A lone tryptophan sits among the helical residues of this binding site on the HTH hxlR-type domain-containing protein, sharing the surface with other nonpolar side chains and with many arginines, aspartates and glutamates. Our binder is an antibody Fv.

The target sequence: MPDHTVDSCAPHADRVEESHAEIRAAFGAFAGKWKLEILWLLSQRMHRFNELKRAIPGVTQHMLTQQLRELESDGMVRRTVYPEIPPRVEYEITDDTLRLRPVFEAIFVWSRQRQAARVGNDADDAAA

The starting Fv: VH: QITLKESGPTLVKPTQTLTLTCTVSGFSLTDSYVHWIRQPPGKALEWLGVIYSNGYKYYNAAFMSRLTITKDNSKNQVVLTMNNMDPVDTATYYCARDDGRRNILDYWGQGTLVTVSS VL: DIQMTQSPSSLSASVGDRVTITCKASQDIFYNLAWYQQKPGKAPKLLIYDASTRATGVPDRFSGSGYGTDFTFTISSLQPEDIATYFCQQTFMSTRTFGQGTKLEIK

In silico complex, binder last:
Amino acid sequence: MPDHTVDSCAPHADRVEESHAEIRAAFGAFAGKWKLEILWLLSQRMHRFNELKRAIPGVTQHMLTQQLRELESDGMVRRTVYPEIPPRVEYEITDDTLRLRPVFEAIFVWSRQRQAARVGNDADDAAA
Amino acid sequence: QITLKESGPTLVKPTQTLTLTCTVSGFSLTDSYVHWIRQPPGKALEWLGVIYSNGYKYYNAAFMSRLTITKDNSKNQVVLTMNNMDPVDTATYYCARDDGRRNILDYWGQGTLVTVSS
Amino acid sequence: DIQMTQSPSSLSASVGDRVTITCKASQDIFYNLAWYQQKPGKAPKLLIYDASTRATGVPDRFSGSGYGTDFTFTISSLQPEDIATYFCQQTFMSTRTFGQGTKLEIK
């Protein structure tokens, strides 16, 4: 209902359902084990496959390959193969998806503030 | 081969708008990012902002109310505009390249000193 | 913003000496740290990135180490041409922040 000039008192039920679906779809782009970790690392800089594997504790080669394929298919990650011997393969976050970097940074700020508050509470309890 | 060069006025009066142009050579603005950094005399470097290859911009929060970065890919130019200049804004202004791959500023312009005074 | 604090602010050493400069981040930046050399009247030159990786063409006497909040830059054998100010920079957040610099002089 773009460009609709209804009065400001109209019920918002349909708009609430649309906003829920939109939020679910947006977070669905990160759905899948390891996708958040991959996107965070690639938002910082380009990585090769083994660099990503080393940077994500517990990820298997099979899982990392599968998640990277899905992210590439979704247009969030770009894979580039350079014809060397052996071939050099590089992964980058796409320029459009780089817009997520401020979102990741806000999550980091929020998480670090939350963790500092929890540590403060634990220290107070110990002192008592 | 890769070069960046800052150009623009070297003297600006308080309240005036500064406009600096970074002219690049040896790389494409569609494949790399350009950052602006300044250095007040005798002080630490201050990061101002970046323009990404796709035109997305990100600014230092301390300057974002008066800072604009734009580019023209075909002219190989990146433009810094800073409104409401003050004597504390006296600094050498640099542009620098980020290839978007190693998260580094690998090539810098020579810098241009901008003095803000009456 | 993430604050970067360098030590010492200035240093005097002899040719051939081992020189060590430290950089401390106010928050965990993992390995996202670069070191630059700036000679008087010139732009900074990148020496080290990702805490320990030398940039192309940088002599082996320059090295870096560290992870988290505490980082070290080392010149293994000081040369006369190494007179400069050295800066660290965090690259973890989009808003880059720099250390205040360490001025290195030859005795």

Every structure and every change in binding here is a computational prediction, unconfirmed by measurement. Heavy and light chain residues carry the prefixes H: and L:, target residues carry none, and numbering runs sequentially along each chain. Each step is compared with the parent sequence, the best design up to that point.

At the start, the second heavy chain loop lies against Asp95, Leu98, Arg99 and Pro102, while the third reaches Gln44, Met46, Glu90 and Glu92. The light chain meets Trp40, Arg45 and the helical stretch from Arg101 to Arg112.

Step 1. Is H:Tyr52 to Phe with L:Arg96 to Gly affinity-enhancing, affinity-reducing or neutral?

Prediction: Strongly affinity-reducing. In the parent, H:Tyr52 rests on Leu98, and L:Arg96 sits near the like charge of Arg101. The variant cannot be placed reliably on the target. Removing a repulsion sounds helpful, but the lost hydroxyl or glycine's flexibility may cost more.

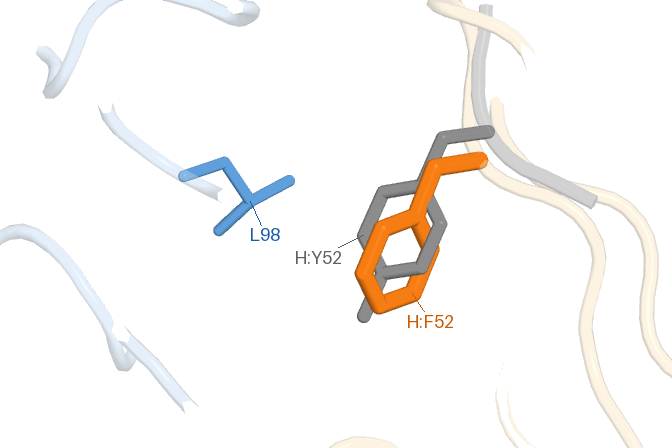
H:Tyr52 to Phe beside Leu98, laid onto the parent's pose, with the old side chain gray, the new one orange and the target blue. Throughout, dashed lines are the polar contacts of just the one model drawn; some don't hold up in repeat predictions, and the text doesn't count them.

Step 2. With L:Asn32 to Tyr and L:Phe92 to Trp, is binding increased, decreased or unchanged?

Prediction: Greatly decreased. L:Asn32 only grazes Gln44, whereas L:Phe92 nestles against Trp40, Phe108 and Arg112 and hydrogen bonds to Arg101 through its backbone. No dependable complex emerges for the variant. Tryptophan may be too bulky for that niche, though the pair does not isolate it.

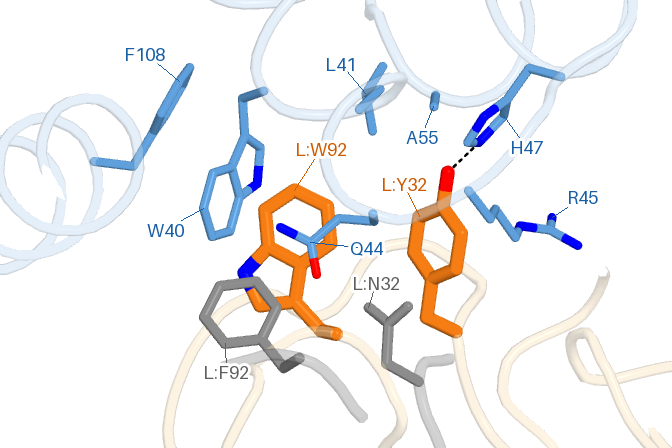
L:Phe92 to Trp and L:Asn32 to Tyr, with Trp40, Gln44, Arg45 and Phe108.

Step 3. What verdict describes the binding consequence of H:Arg102 to Tyr with L:Arg96 to Tyr?

Prediction: None. H:Tyr102 trades a faint touch on Arg45 for packing against Met46. L:Tyr96 removes the positive charge near Arg101 but finds no lasting partner, and L:Phe92 exchanges Arg112 for Gln44. These changes may be small or may cancel, and the parent sequence stays.

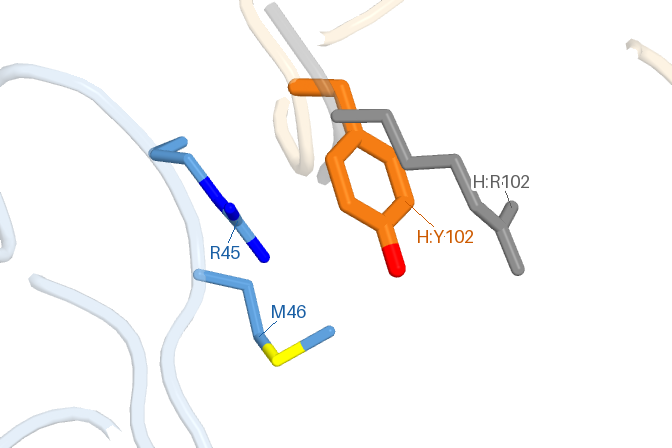
H:Arg102 to Tyr, with Arg45 and Met46.

Step 4. H:Tyr56 to Arg with H:Tyr58 to Trp: good idea or bad idea for binding?

Prediction: Bad idea; modelled binding drops sharply. The parent's tyrosines lie on Arg99 and Pro102 respectively, and the variant's position is uncertain. An arginine facing Arg99 could be repelled, and a larger ring could crowd Pro102.

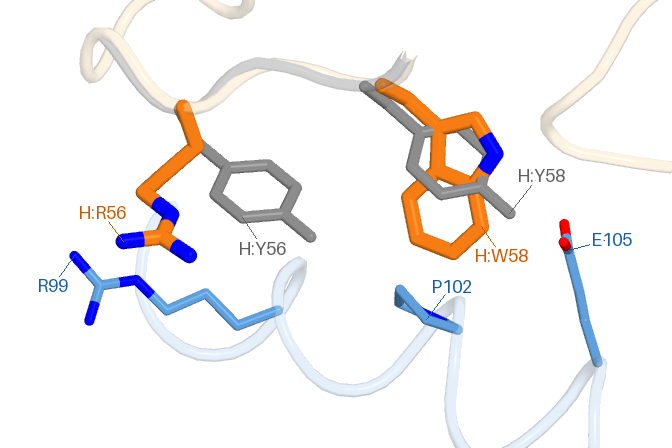
H:Tyr56 to Arg and H:Tyr58 to Trp, laid onto the parent's pose, with Arg99, Pro102 and Glu105.

Step 5. True or false: H:Asn103 to Ala with L:Asp28 to Glu strengthens binding?

Prediction: False; computed binding gets weaker. H:Asn103 packs against Gln44 and hydrogen bonds to its backbone, while the backbone of L:Asp28 bonds to Arg112. We have no trustworthy pose for the variant, but alanine's side chain cannot hydrogen bond, which is one plausible cost.

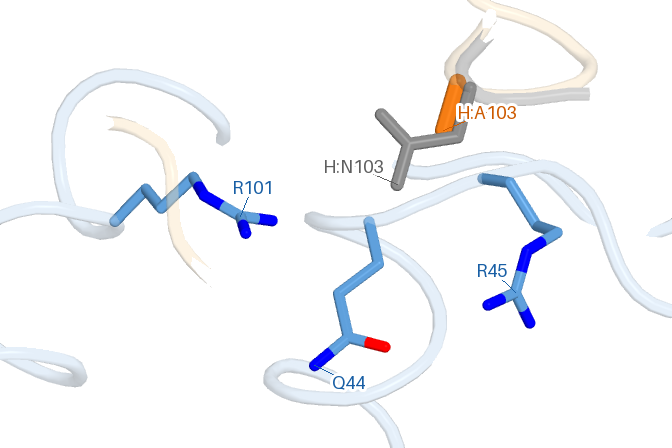
H:Asn103 to Ala, with Gln44, Arg45 and Arg101.

Step 6. Any binding benefit from H:Gly100 to Arg?

Prediction: Yes, a predicted benefit. Glycine makes no steady contact, while arginine reaches Glu92 and forms a salt bridge. It also approaches the positive Arg78, and L:Phe92 loses its packing on Arg112, but the added reach apparently outweighs both. This substitution comes alone, so it earns the credit, and it enters the parent sequence.

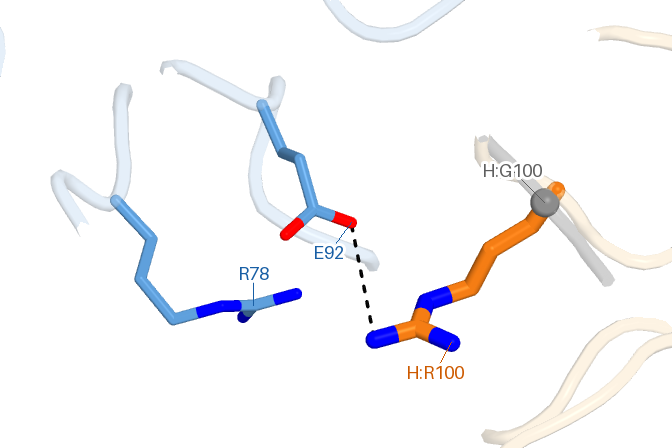
H:Gly100 to Arg, with Arg78 and Glu92.

Step 7. How would you class H:Arg100 to Gln with L:Met93 to His: affinity-enhancing, affinity-reducing or neutral?

Prediction: Affinity-reducing, by a wide margin. Glutamine lacks the charge for the Glu92 salt bridge, and histidine puts a rigid ring where flexible methionine lies along Glu105. Either could hurt, and without a reliable structure we cannot see how. H:Arg100 stays.

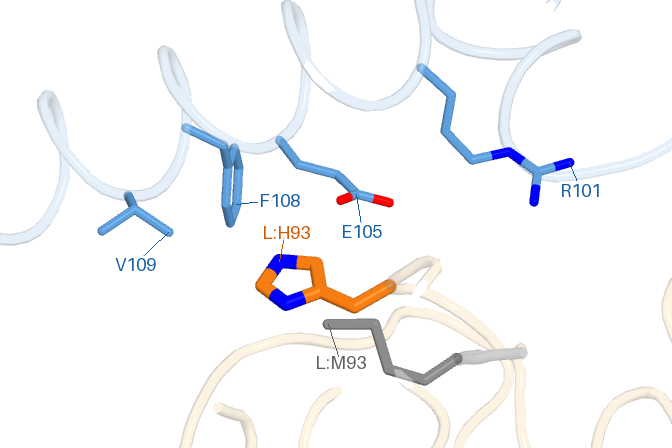
L:Met93 to His, with Arg101, Glu105, Phe108 and Val109.

Step 8. Do H:Ser53 to Gly and H:Asn54 to Asp leave binding increased, decreased or unchanged?

Prediction: Essentially unchanged. Glycine gives up serine's marginal contact with Asp95. H:Asn54 packs on Asp95 and bonds to its backbone, whereas H:Asp54 forms a salt bridge with Arg99. It looks like an even trade, and neither substitution is kept.

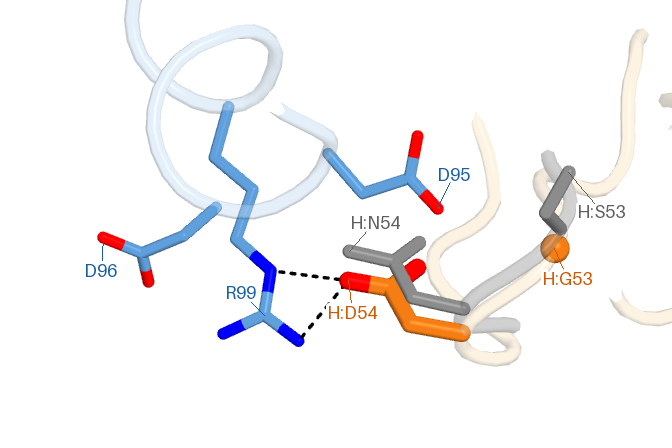
H:Asn54 to Asp and H:Ser53 to Gly, with Asp95, Asp96 and Arg99.

Step 9. What follows for binding from H:Arg101 to Trp with L:Gln27 to Lys?

Prediction: Decline, and a large one. H:Arg101, although near Arg88, bridges to Glu90 and Glu92, bonds to Tyr82 and pairs backbone to backbone with Met46. L:Gln27 hydrogen bonds to Arg112. The variant has no convincing placement, perhaps because tryptophan cannot replace those salt bridges and lysine brings a like charge toward Arg112.

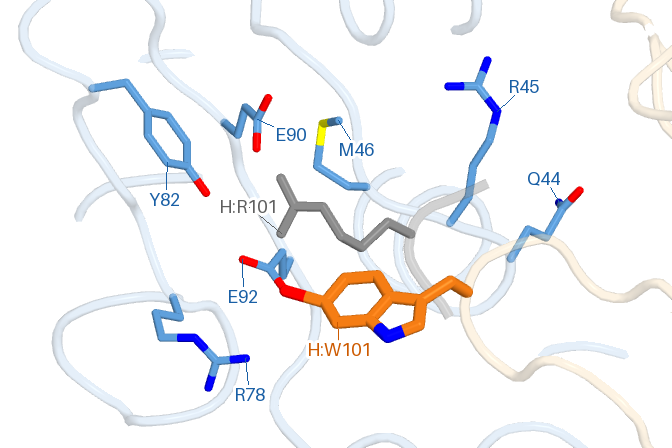
H:Arg101 to Trp, with Met46, Tyr82, Glu90 and Glu92.

Step 10. Is L:Phe30 to Glu with L:Met93 to Ser a good idea or a bad one?

Prediction: Neither, really; expected binding holds steady. Where phenylalanine only brushes Arg112, L:Glu30 forms a salt bridge with it and packs on Phe108. L:Ser93 replaces packing on Glu105 with a hydrogen bond. Neighbours gain contacts too, including a bridge from L:Asp28 to Arg112, but L:Gln27 lets go of Arg112 and L:Ser94 loses its bonds to Glu105. The gains and losses seem to balance, and the parent stands.

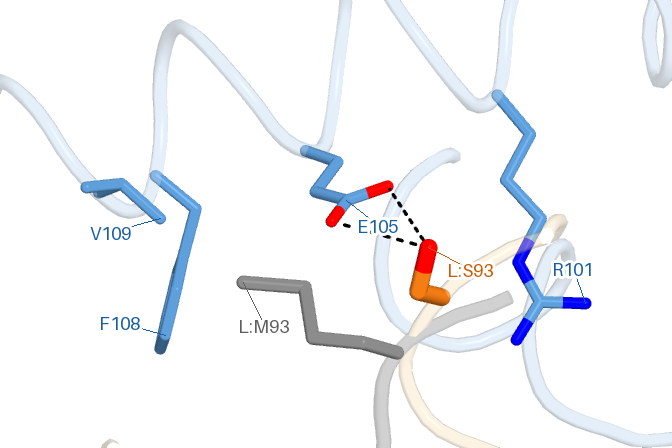
L:Met93 to Ser, with Arg101, Glu105, Phe108 and Val109.

Step 11. True or false: H:Ser53 to Arg with H:Arg102 to Thr tightens binding?

Prediction: False; modelled binding is about the same. H:Arg53 turns a slight contact with Asp95 into a salt bridge, though near Arg78, and H:Thr102 skims Arg45 as its predecessor does. Meanwhile H:Arg101 gains packing on Met46 but loses its backbone bond there and its bridge to Glu92, which may offset the new bridge. We keep the parent.

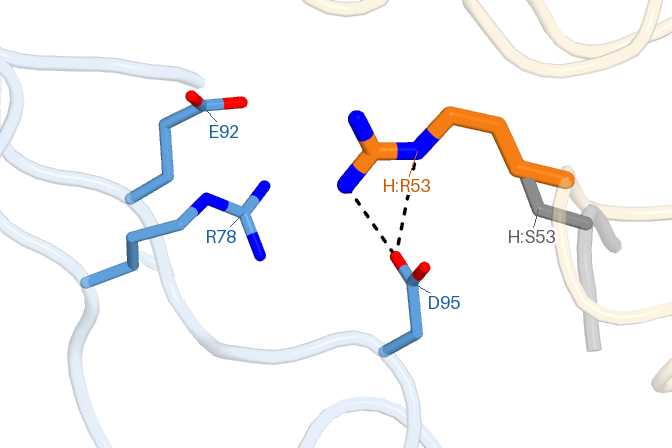
H:Ser53 to Arg, with Arg78, Glu92 and Asp95.

Step 12. Does binding gain anything from H:Tyr33 to Phe with H:Asp98 to Leu?

Prediction: Yes, computed binding improves. H:Phe33 stays on Leu98 while giving up a hydrogen bond to Asp95. Neither H:Asp98 nor H:Leu98 steadily touches the target, so any effect there is probably indirect. Nearby, H:Tyr52 gains packing on Arg99, the backbone of L:Thr91 bonds to Gln44, and H:Arg100 swaps its Glu92 bridge for a bond to the backbone of Ile93. The loops may be settling better, and both substitutions join the parent sequence.

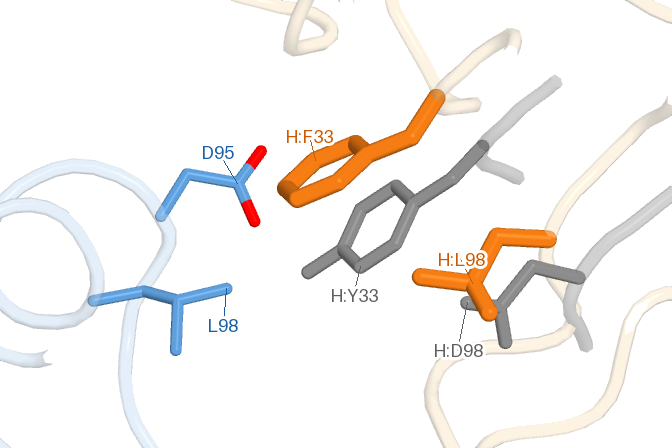
H:Tyr33 to Phe and H:Asp98 to Leu, with the target's Asp95 and Leu98.

Step 13. Would you call H:Asn103 to Leu with L:Tyr31 to Asp affinity-enhancing, affinity-reducing or neutral?

Prediction: Affinity-reducing. H:Asn103 only grazes Gln44 and Arg45 in this parent, while leucine packs on Gln44 and Leu98. L:Asp31 replaces tyrosine's packing and hydrogen bond on Arg45 with a salt bridge, and the backbone bond of L:Thr91 moves from Gln44 to Arg101. Much of that looks attractive, so the contacts do not explain the decline.

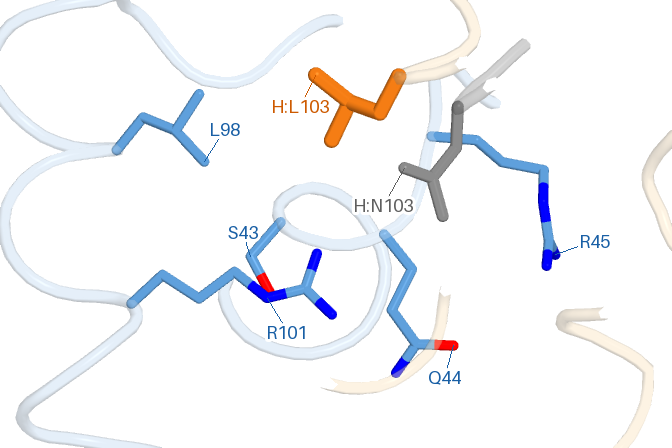
H:Asn103 to Leu, with Gln44, Arg45, Leu98 and Arg101.

Step 14. After H:Tyr58 to Asn and L:Tyr31 to Asn, is binding increased, decreased or unchanged?

Prediction: Decreased. H:Asn58 scarcely reaches Pro102, where tyrosine packs, and L:Asn31 loses the hold on Arg45. H:Tyr52 also slips off Arg99. Aromatic faces suit proline rings, so lost packing is a reasonable explanation, though we cannot divide the cost between the substitutions.

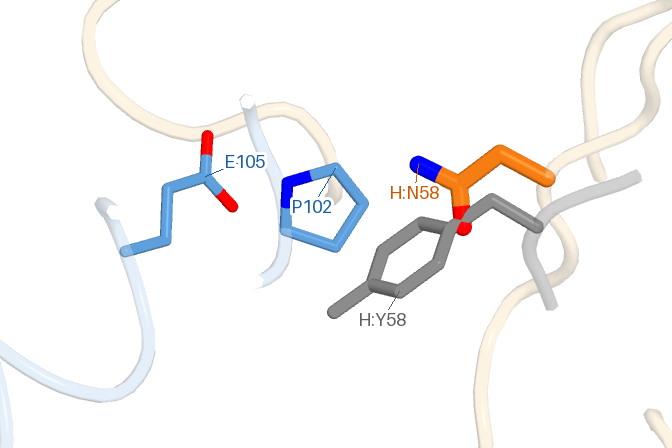
H:Tyr58 to Asn, with Pro102 and Glu105.

Step 15. Which word sums up the effect on binding of H:Phe33 to Ile with H:Tyr56 to Arg?

Prediction: Decline, a steep one. The rings that rest on Leu98 and Arg99 are both gone, and the complex cannot be modelled with confidence. As in step 4, we may suspect an arginine facing Arg99, but again it has a companion substitution.

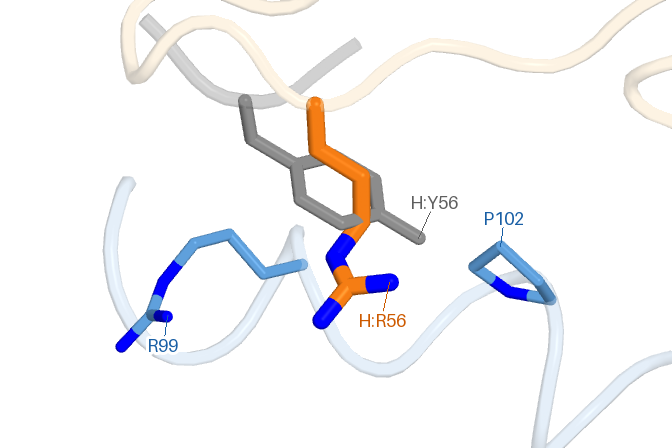
H:Tyr56 to Arg, with Arg99 and Pro102.

Step 16. L:Asn32 to Tyr with L:Ser94 to Thr: good or bad for binding?

Prediction: Good; predicted affinity rises. L:Tyr32 packs on Gln44 in place of asparagine's hydrogen bonds to Gln44 and Arg45. L:Thr94 preserves serine's backbone and side chain bonds to Glu105, and H:Asn103 regains its bond to the backbone of Gln44. Both substitutions are carried forward and share the credit. Since L:Tyr32 is accepted here, L:Trp92 becomes the likelier trouble in step 2, although the parent has changed in between.

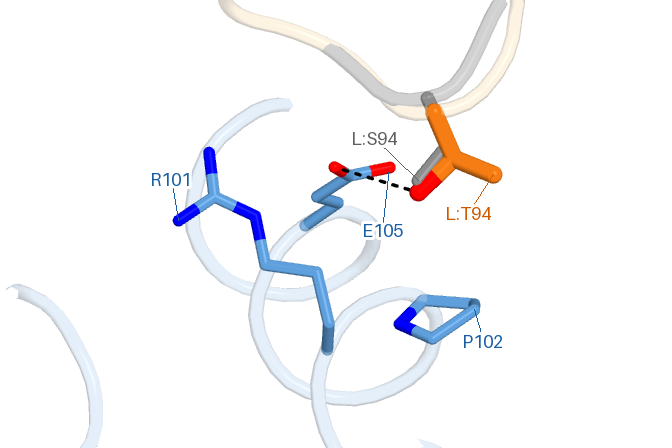
L:Ser94 to Thr, with Arg101, Pro102 and Glu105.

Step 17. True or false: H:Tyr58 to Asn with L:Tyr31 to His improves binding?

Prediction: False; expected binding weakens. H:Asn58 loses Pro102, and L:His31 loses what is by now a slight contact with Arg45. Other contacts go too: H:Phe33 with Asp95, H:Tyr52 with Arg99, and H:Arg101 with Tyr82. Taken with step 14, this suggests that H:Tyr58 helps seat the heavy chain, though both steps also replace L:Tyr31.

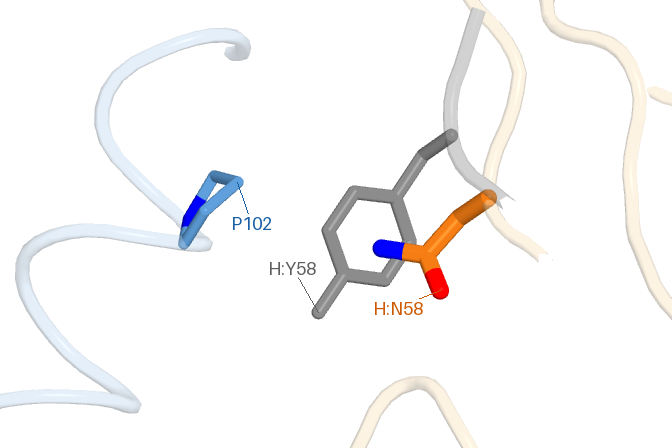
H:Tyr58 to Asn, with Pro102.

The best design is that of step 16, carrying H:Tyr33 to Phe, H:Asp98 to Leu, H:Gly100 to Arg, L:Asn32 to Tyr and L:Ser94 to Thr. It is predicted to bind far better than the start, and its interface is modelled with confidence.

Its sequence: VH: QITLKESGPTLVKPTQTLTLTCTVSGFSLTDSFVHWIRQPPGKALEWLGVIYSNGYKYYNAAFMSRLTITKDNSKNQVVLTMNNMDPVDTATYYCARLDRRRNILDYWGQGTLVTVSS VL: DIQMTQSPSSLSASVGDRVTITCKASQDIFYYLAWYQQKPGKAPKLLIYDASTRATGVPDRFSGSGYGTDFTFTISSLQPEDIATYFCQQTFMTTRTFGQGTKLEIK

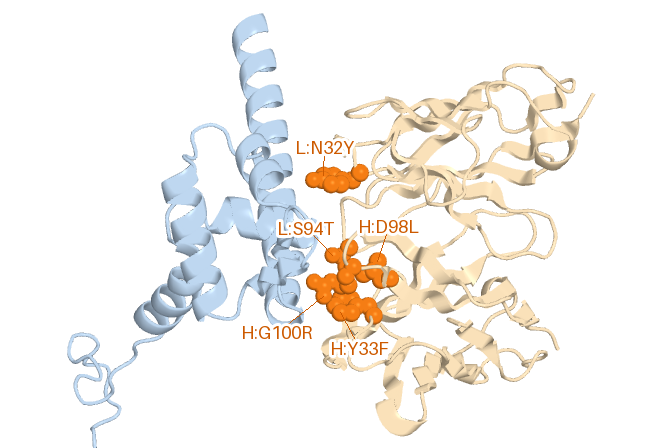
The whole final complex, with the target pale blue, the binder pale orange and the side chains that differ from the start as orange spheres.

So what does this target want from a binder? Against its acidic residues, the predictions favor long, positive side chains in the third heavy chain loop. In the final model H:Arg100, the only substitution shown to help on its own, bridges to Asp95, bonds to the backbone of Ile93 and packs on Leu98. H:Arg101 engages Glu90, Tyr82 and Met46. Along Leu98, Arg99 and Pro102, they favor the aromatic rings of H:Phe33, H:Tyr52, H:Tyr56 and H:Tyr58.

On the light chain, they favor L:Phe92 against Trp40 and Phe108, a small hydroxyl side chain such as L:Thr94 at Glu105, and L:Tyr32 on Gln44, whose backbone takes a hydrogen bond from H:Asn103. L:Asp50 pairs with Arg45, and the neutral L:Gln27 bonds to Arg112.

With the caution that paired substitutions require, the predictions argue against removing H:Arg100 or H:Arg101, placing arginine opposite Arg99, enlarging L:Phe92, shrinking H:Tyr58, replacing L:Tyr31 or making H:Asn103 nonpolar. Nor do they reward every new salt bridge: several here arrive as existing hydrogen bonds are lost, and leave predicted binding no better.